# Fitting a nanobody to a DUF2262 protein

How can a binder cover oily side chains while also satisfying the charges scattered among them? This site on a DUF2262 domain-containing protein from Flavobacteriaceae poses that problem, with strands and loops that mix hydrophobic, acidic and basic groups. Every structure and binding outcome here comes from computation rather than experiment.

Target sequence: MKITKNNLEKEPKLEGSYKIKLTFNDDTVVFRLSPDGASLSDILALANNVANNFNDYKQSATDAIVEDYFDNYNDNWADEDEGYPQLTKEAFISKLTITAINFTSTDLIDVFFNEDGMFGYHTLIAQSYDGETFKDTTMFG

Starting nanobody: DVQLQESGGGLVQAGGSLRLSCAASGSLSRYVSVGWWRQAPGKEREFVARIMAMEKPTLADSVKGRFTISIDSAENTLALQMNRLKPEDTAVYYCFAANDFPYWGQGTQVTVSS

Numbering is sequential along each chain, not by an antibody scheme. All changes are in the binder, and each step modifies the running best, initially the starting nanobody.

## Step 1

Would ordering M52→P, F101→L and Y103→D give me a better predicted binder?

Prediction: No, a worse one.

In the starting design, binder M52 in CDR2 rests on target I125, Q127 and T138. In CDR3, F101 covers target E11, L14 and S17, while Y103 also meets target L14. The variant has no reliable placement. Losing a long hydrophobic side chain and both rings probably costs packing, though the effects cannot be separated.

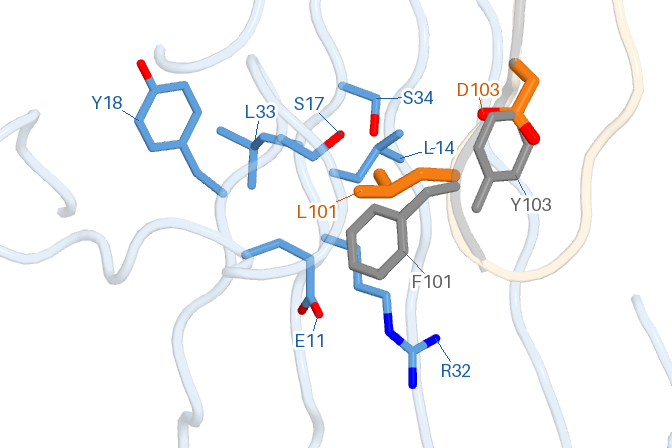
F101→L and Y103→D are overlaid on the earlier pose near target E11, L14 and S17, with old side chains gray, new ones orange and target residues blue. Throughout, dashed lines are the polar contacts of just the one model drawn; the discussion ignores those that don't recur across predictions.

## Step 2

Are R30→K and A53→G expected to weaken binding?

Prediction: Yes, a weaker binder.

Binder R30 in CDR1 only grazes target F140, whereas A53 in CDR2 sits against it. Lysine keeps the charge, but glycine removes a methyl group and loosens the backbone. That might explain why the variant cannot be docked with confidence, but neither change is tested alone.

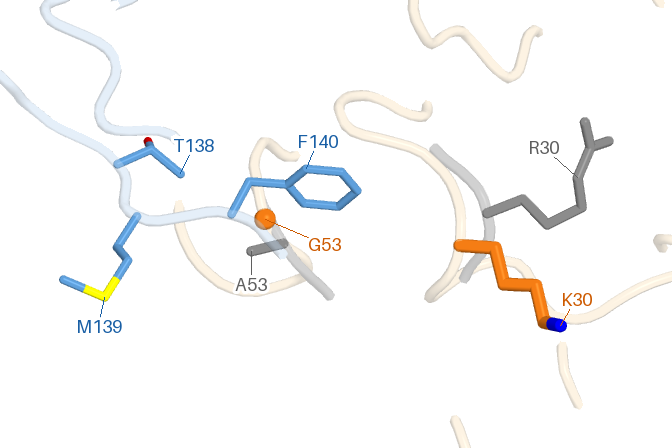
A53→G and R30→K appear with target T138, M139 and F140.

## Step 3

Does the N99→D, F101→D, P102→Q variant outperform the running best in modelled binding?

Prediction: No, it underperforms.

In CDR3, N99 brushes target N102 and F140, P102 lies on target S34, and F101 covers the patch around target L14. The new arrangement is uncertain. Plausibly, an acid is a poor substitute for a ring beside target E11, and losing proline makes the loop floppier.

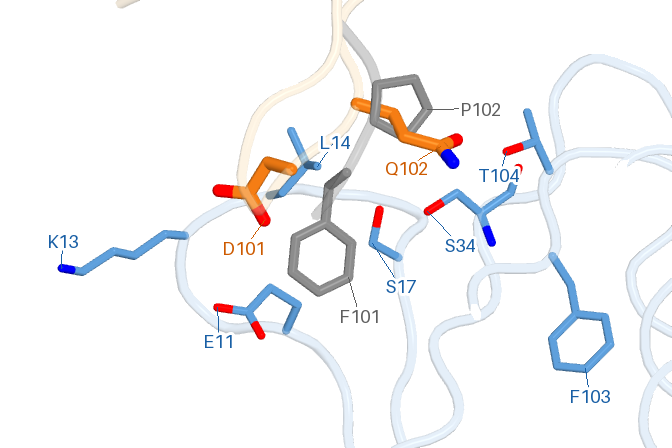
F101→D and P102→Q are overlaid on the earlier pose near target E11, L14 and S34.

## Step 4

Would R50→K, N99→D and F101→L give me a better predicted binder than I have now?

Prediction: No, a worse binder.

Binder R50 in CDR2 forms a salt bridge with target D110, hydrogen-bonds to target Y129 and leans on target L108. No dependable pose emerges for the variant. Lysine may not reproduce arginine's branched bonding geometry, while CDR3 also gains a negative charge and loses a broad ring.

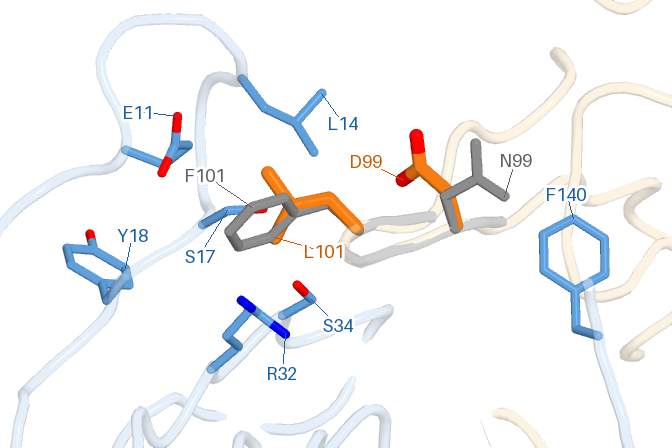
F101→L and N99→D are overlaid on the earlier pose with target L14, R32 and F140.

## Step 5

Does A53→D alone make this a weaker binder in the model?

Prediction: Yes, weaker.

A carboxylate now occupies the spot where binder A53 meets target F140. The variant's contacts are unresolved, but pressing a charge against a nonpolar ring probably costs hydration, and the extra size may matter too.

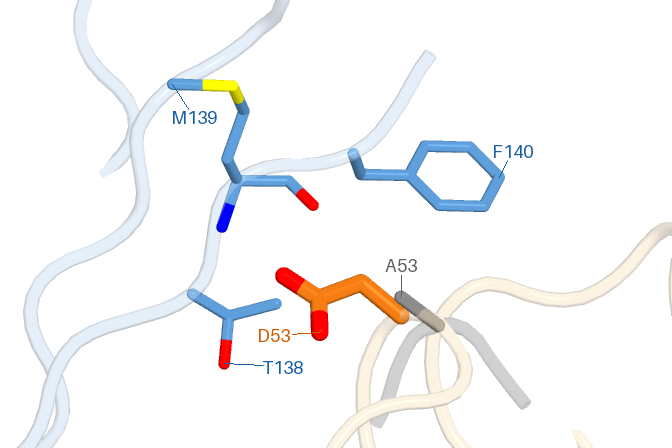
A53→D is overlaid on the earlier pose beside target T138, M139 and F140.

## Step 6

Does the R30→K, Y31→F variant outperform the running best in predicted binding?

Prediction: Yes, by a wide margin. Both changes carry forward.

These CDR1 positions only skim target F140, before and after. The changes preserve a positive charge and an aromatic ring while removing a hydroxyl. Elsewhere, framework W37 stops packing against target D36. These contacts do not explain so large a gain.

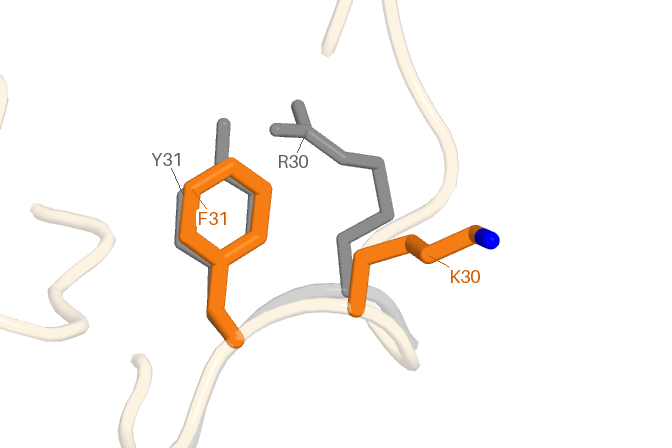
R30→K and Y31→F are shown, with no target residue close enough to draw.

## Step 7

Would ordering S29→M, K30→Y and D100→E improve my predicted binder?

Prediction: No, it is far worse.

Binder positions 29 and 30 remain at the fringe of target F140. In CDR3, E100 keeps the salt bridge to target R32 but loses the backbone hydrogen bond that D100 makes to target N102. Framework W37 and F47 lose their packing on target L108 and Y129, respectively, although binder E44 also escapes the like charge of target D42. The longer acid may shift the binder, but the CDR1 changes could contribute.

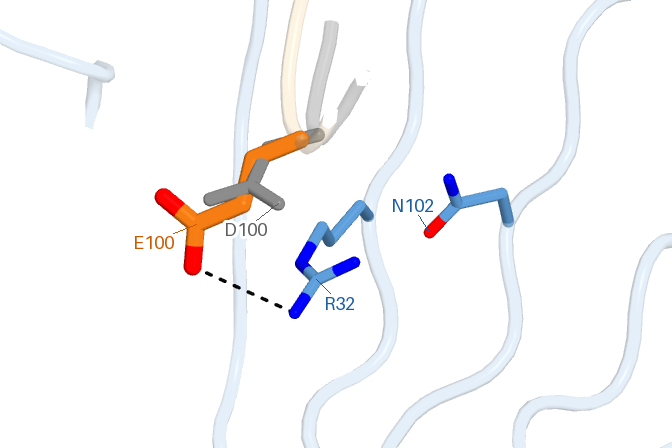
D100→E appears with target R32 and N102.

## Step 8

Can you tell me whether A53→Y is expected to weaken binding?

Prediction: Yes, greatly.

In the running best, binder A53 lightly touches target T138, M139 and F140. Tyrosine could in principle pair with that phenylalanine, yet the model finds no convincing fit. Light contact evidently need not mean room for a ring.

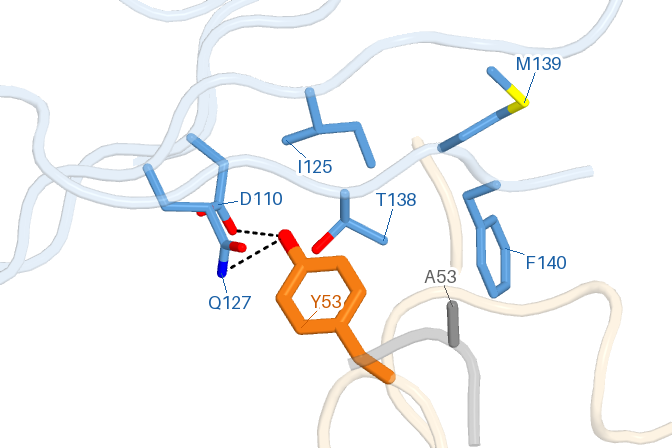
A53→Y appears among target I125, Q127, T138 and F140.

## Step 9

Does the K30→I, A53→I variant beat the running best in computed binding?

Prediction: No, it falls far short.

Binder position 30 loses its charge near target F140, and position 53 gains a branched side chain beside target T138 to F140. With no trustworthy pose, crowding at 53 is only an inference, and the lost lysine may also count.

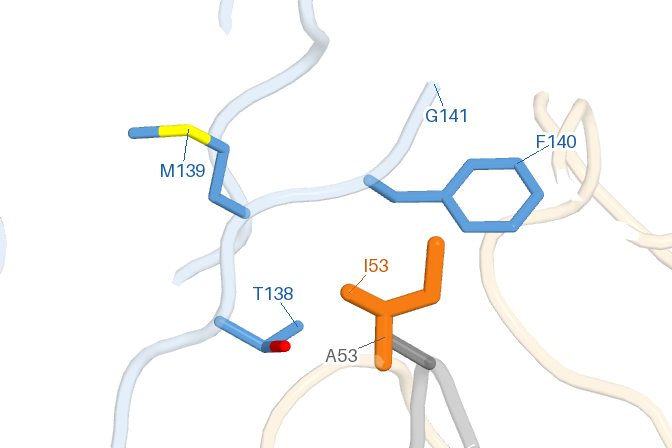
A53→I appears beside target T138, M139, F140 and G141.

## Step 10

Would S29→R, F31→Y and E55→T give me a better predicted binder?

Prediction: Yes, a better binder. All three carry forward, restoring the original Y31.

Binder positions 29 and 31 still just graze target F140, and position 55 in CDR2 has no stable contact either way. Adding arginine and removing glutamate makes the binder more positive, which might suit a site with several acids. No direct contact accounts for the gain.

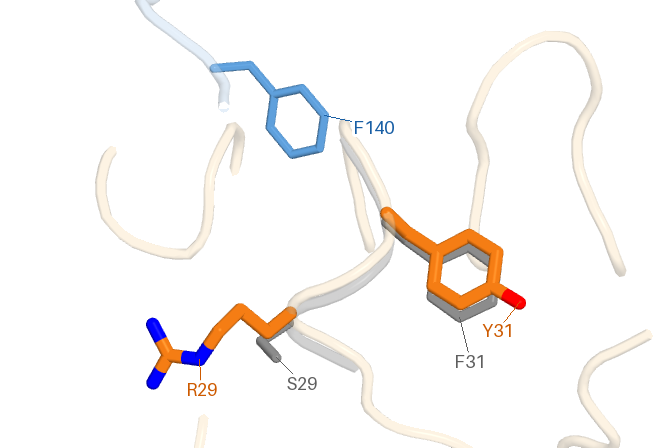
F31→Y and S29→R appear with target F140.

## Step 11

Does Y31→M weaken modelled binding?

Prediction: Yes, by a lot.

Binder Y31 makes only glancing contact with target F140, yet the methionine variant cannot be placed reliably. Since phenylalanine and tyrosine both appear here in improved designs, an aromatic ring may help shape CDR1.

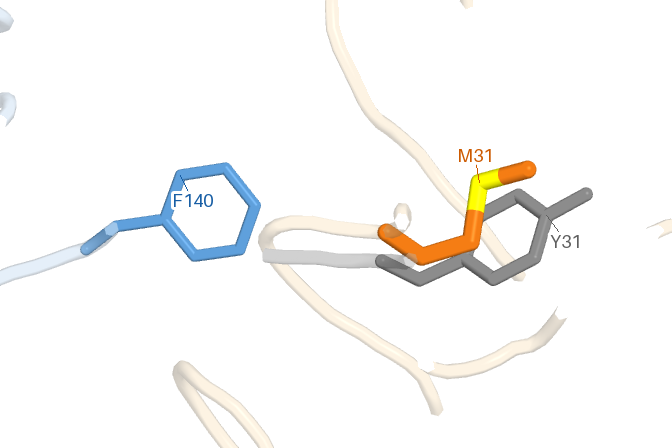
Y31→M appears with target F140.

## Step 12

Does the R29→K, A53→V variant outperform the running best in predicted binding?

Prediction: No, it underperforms badly.

Binder R29 is peripheral to target F140, and lysine retains its charge. Binder A53 nestles against that ring, where even valine may be too bulky. The variant's pose is unsettled, and neither change is isolated.

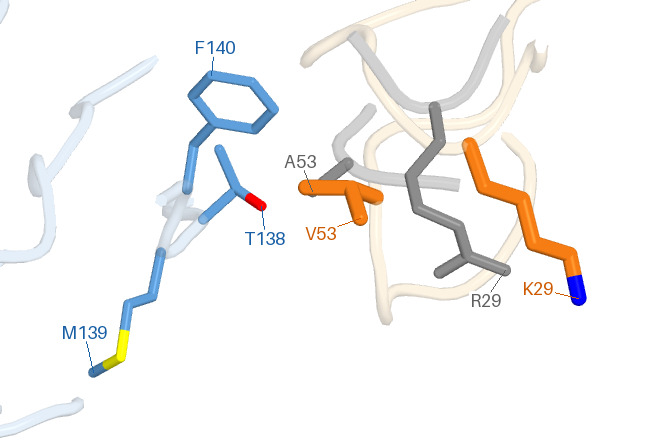
A53→V and R29→K appear with target T138, M139 and F140.

## Step 13

Would ordering V32→I, K56→N and F101→I get me a better predicted binder?

Prediction: No, a much worse one.

Binder V32 in CDR1 fits against target F112 and F140. Binder K56 in CDR2 pairs with target D136 and hydrogen-bonds to the backbone of target T137, while binder F101 spans target E11, L14, S17, Y18 and R32. The new contacts cannot be assigned. Added bulk, a lost charge and a lost ring could each contribute.

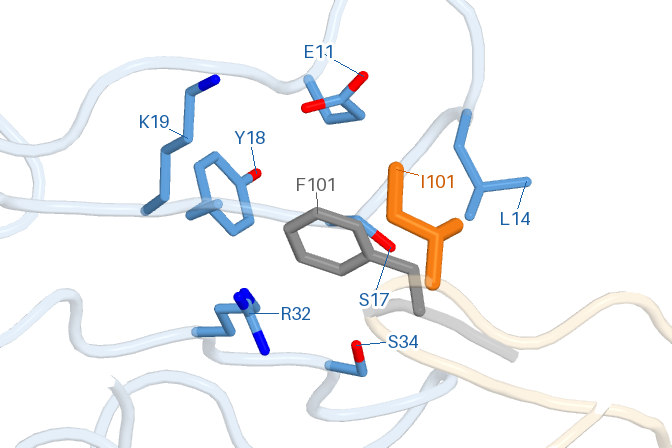
F101→I is overlaid on the earlier pose near target L14, Y18 and R32.

## Step 14

Is T58→E expected to make the binder weaker?

Prediction: Yes, far weaker.

Binder T58 in CDR2 both touches and hydrogen-bonds to target Y129. The glutamate variant lacks a credible pose. Its longer side chain probably disrupts that close fit and may bring negative charge toward target D136.

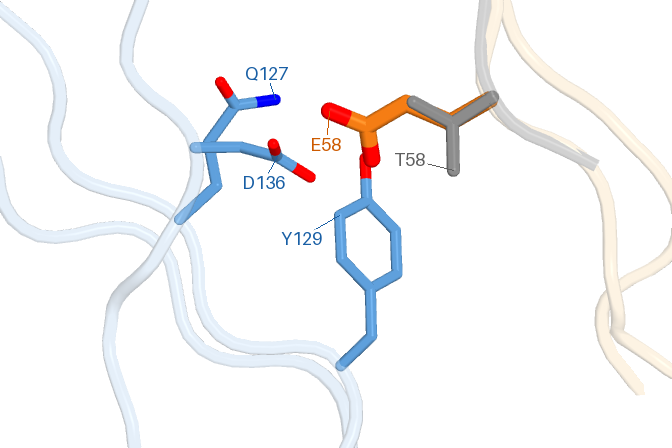
T58→E is overlaid on the earlier pose near target Q127, Y129 and D136.

## Step 15

Does the V32→A, R50→K, D100→E variant surpass the running best in computed binding?

Prediction: No, it trails far behind.

Alanine trims the side chain facing target F112 and F140. The other changes keep their charges but reshape the partners of target D110 and R32. No clear docking results. Salt bridges may need the right reach as well as the right sign, although lost packing could also explain the drop.

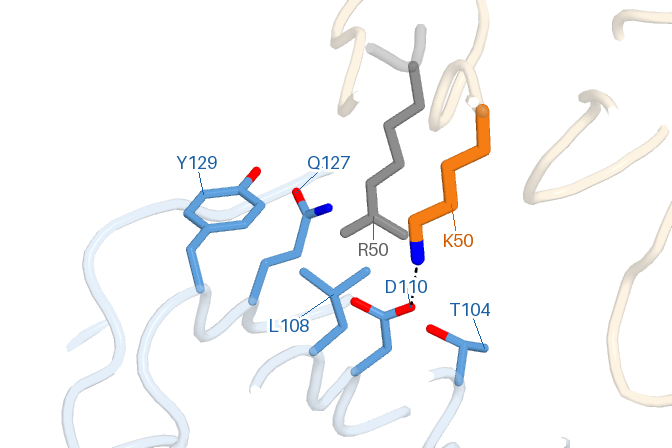
R50→K appears with target L108, D110 and Y129.

## Step 16

Would A53→T give me a better predicted binder than my current one?

Prediction: No, a far worse one.

Threonine puts a branched, polar group where binder A53 meets target F140, and the placement becomes uncertain. Every larger residue tried here, and glycine too, belongs to a losing variant, suggesting an alanine-sized space.

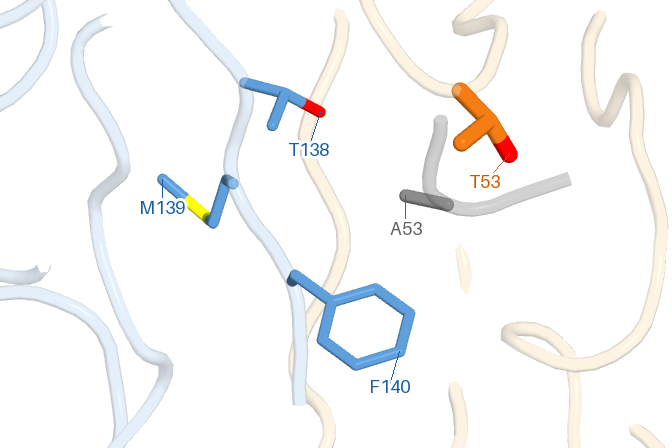
A53→T appears beside target T138, M139 and F140.

## Step 17

Does F101→Y weaken predicted binding?

Prediction: Not weaker; stronger, in fact. The change is kept.

Binder Y101 retains the ring's packing on target E11, L14, S17, Y18 and R32, and adds a hydrogen bond to the backbone of target Y18. The new hydroxyl probably supplies that bond, gaining a polar contact without giving up aromatic surface.

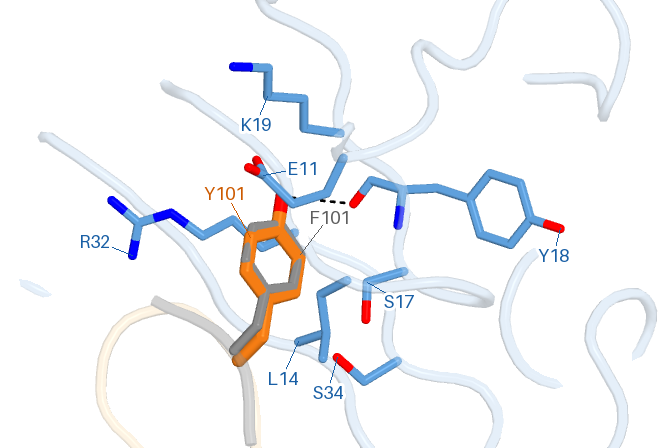
F101→Y appears with target E11, L14, S17, Y18 and R32.

## What this target wants

The overall best carries S29→R, R30→K, E55→T and F101→Y. It is predicted to bind far better than the start, with moderate confidence in its modelled interface.

Final sequence: DVQLQESGGGLVQAGGSLRLSCAASGSLRKYVSVGWWRQAPGKEREFVARIMAMTKPTLADSVKGRFTISIDSAENTLALQMNRLKPEDTAVYYCFAANDYPYWGQGTQVTVSS

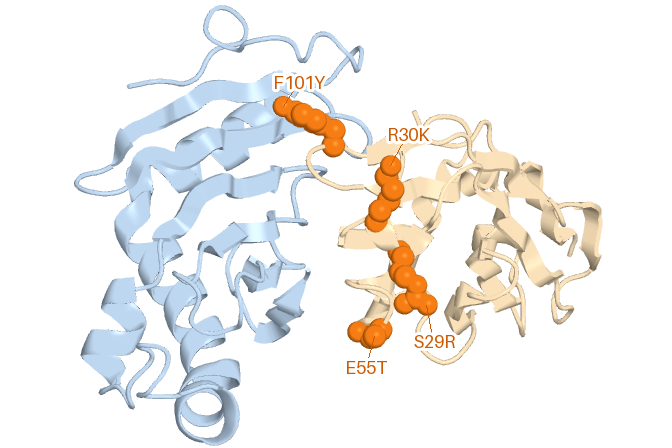
The final complex shows the target in pale blue and the binder in pale orange, with side chains that differ from the start as orange spheres.

The predictions favor an aromatic residue at binder 101, preferably tyrosine, to cover the patch around target L14 and reach the Y18 backbone. Around target F140 they favor compact nonpolar side chains, binder V32 and especially A53, with M52 covering target I125, Q127 and T138.

They also favor keeping the charge pairs: binder R50 with target D110, binder K56 with target D136, and binder D100 with target R32. Small, polar binder T58 suits target Y129, and framework W37, F47 and W104 add aromatic packing. Support for binder positions 32, 50, 52, 56 and 100 comes only from contacts and combined changes, and the framework is untested.

At the binder's edge, the favored combination is R29, K30, an aromatic 31 and neutral T55, for reasons the contacts leave open. The predictions argue against replacing A53, removing the ring at 31 or 101, putting glutamate at 58, or assuming that a side chain of the same charge will serve equally well in a salt bridge.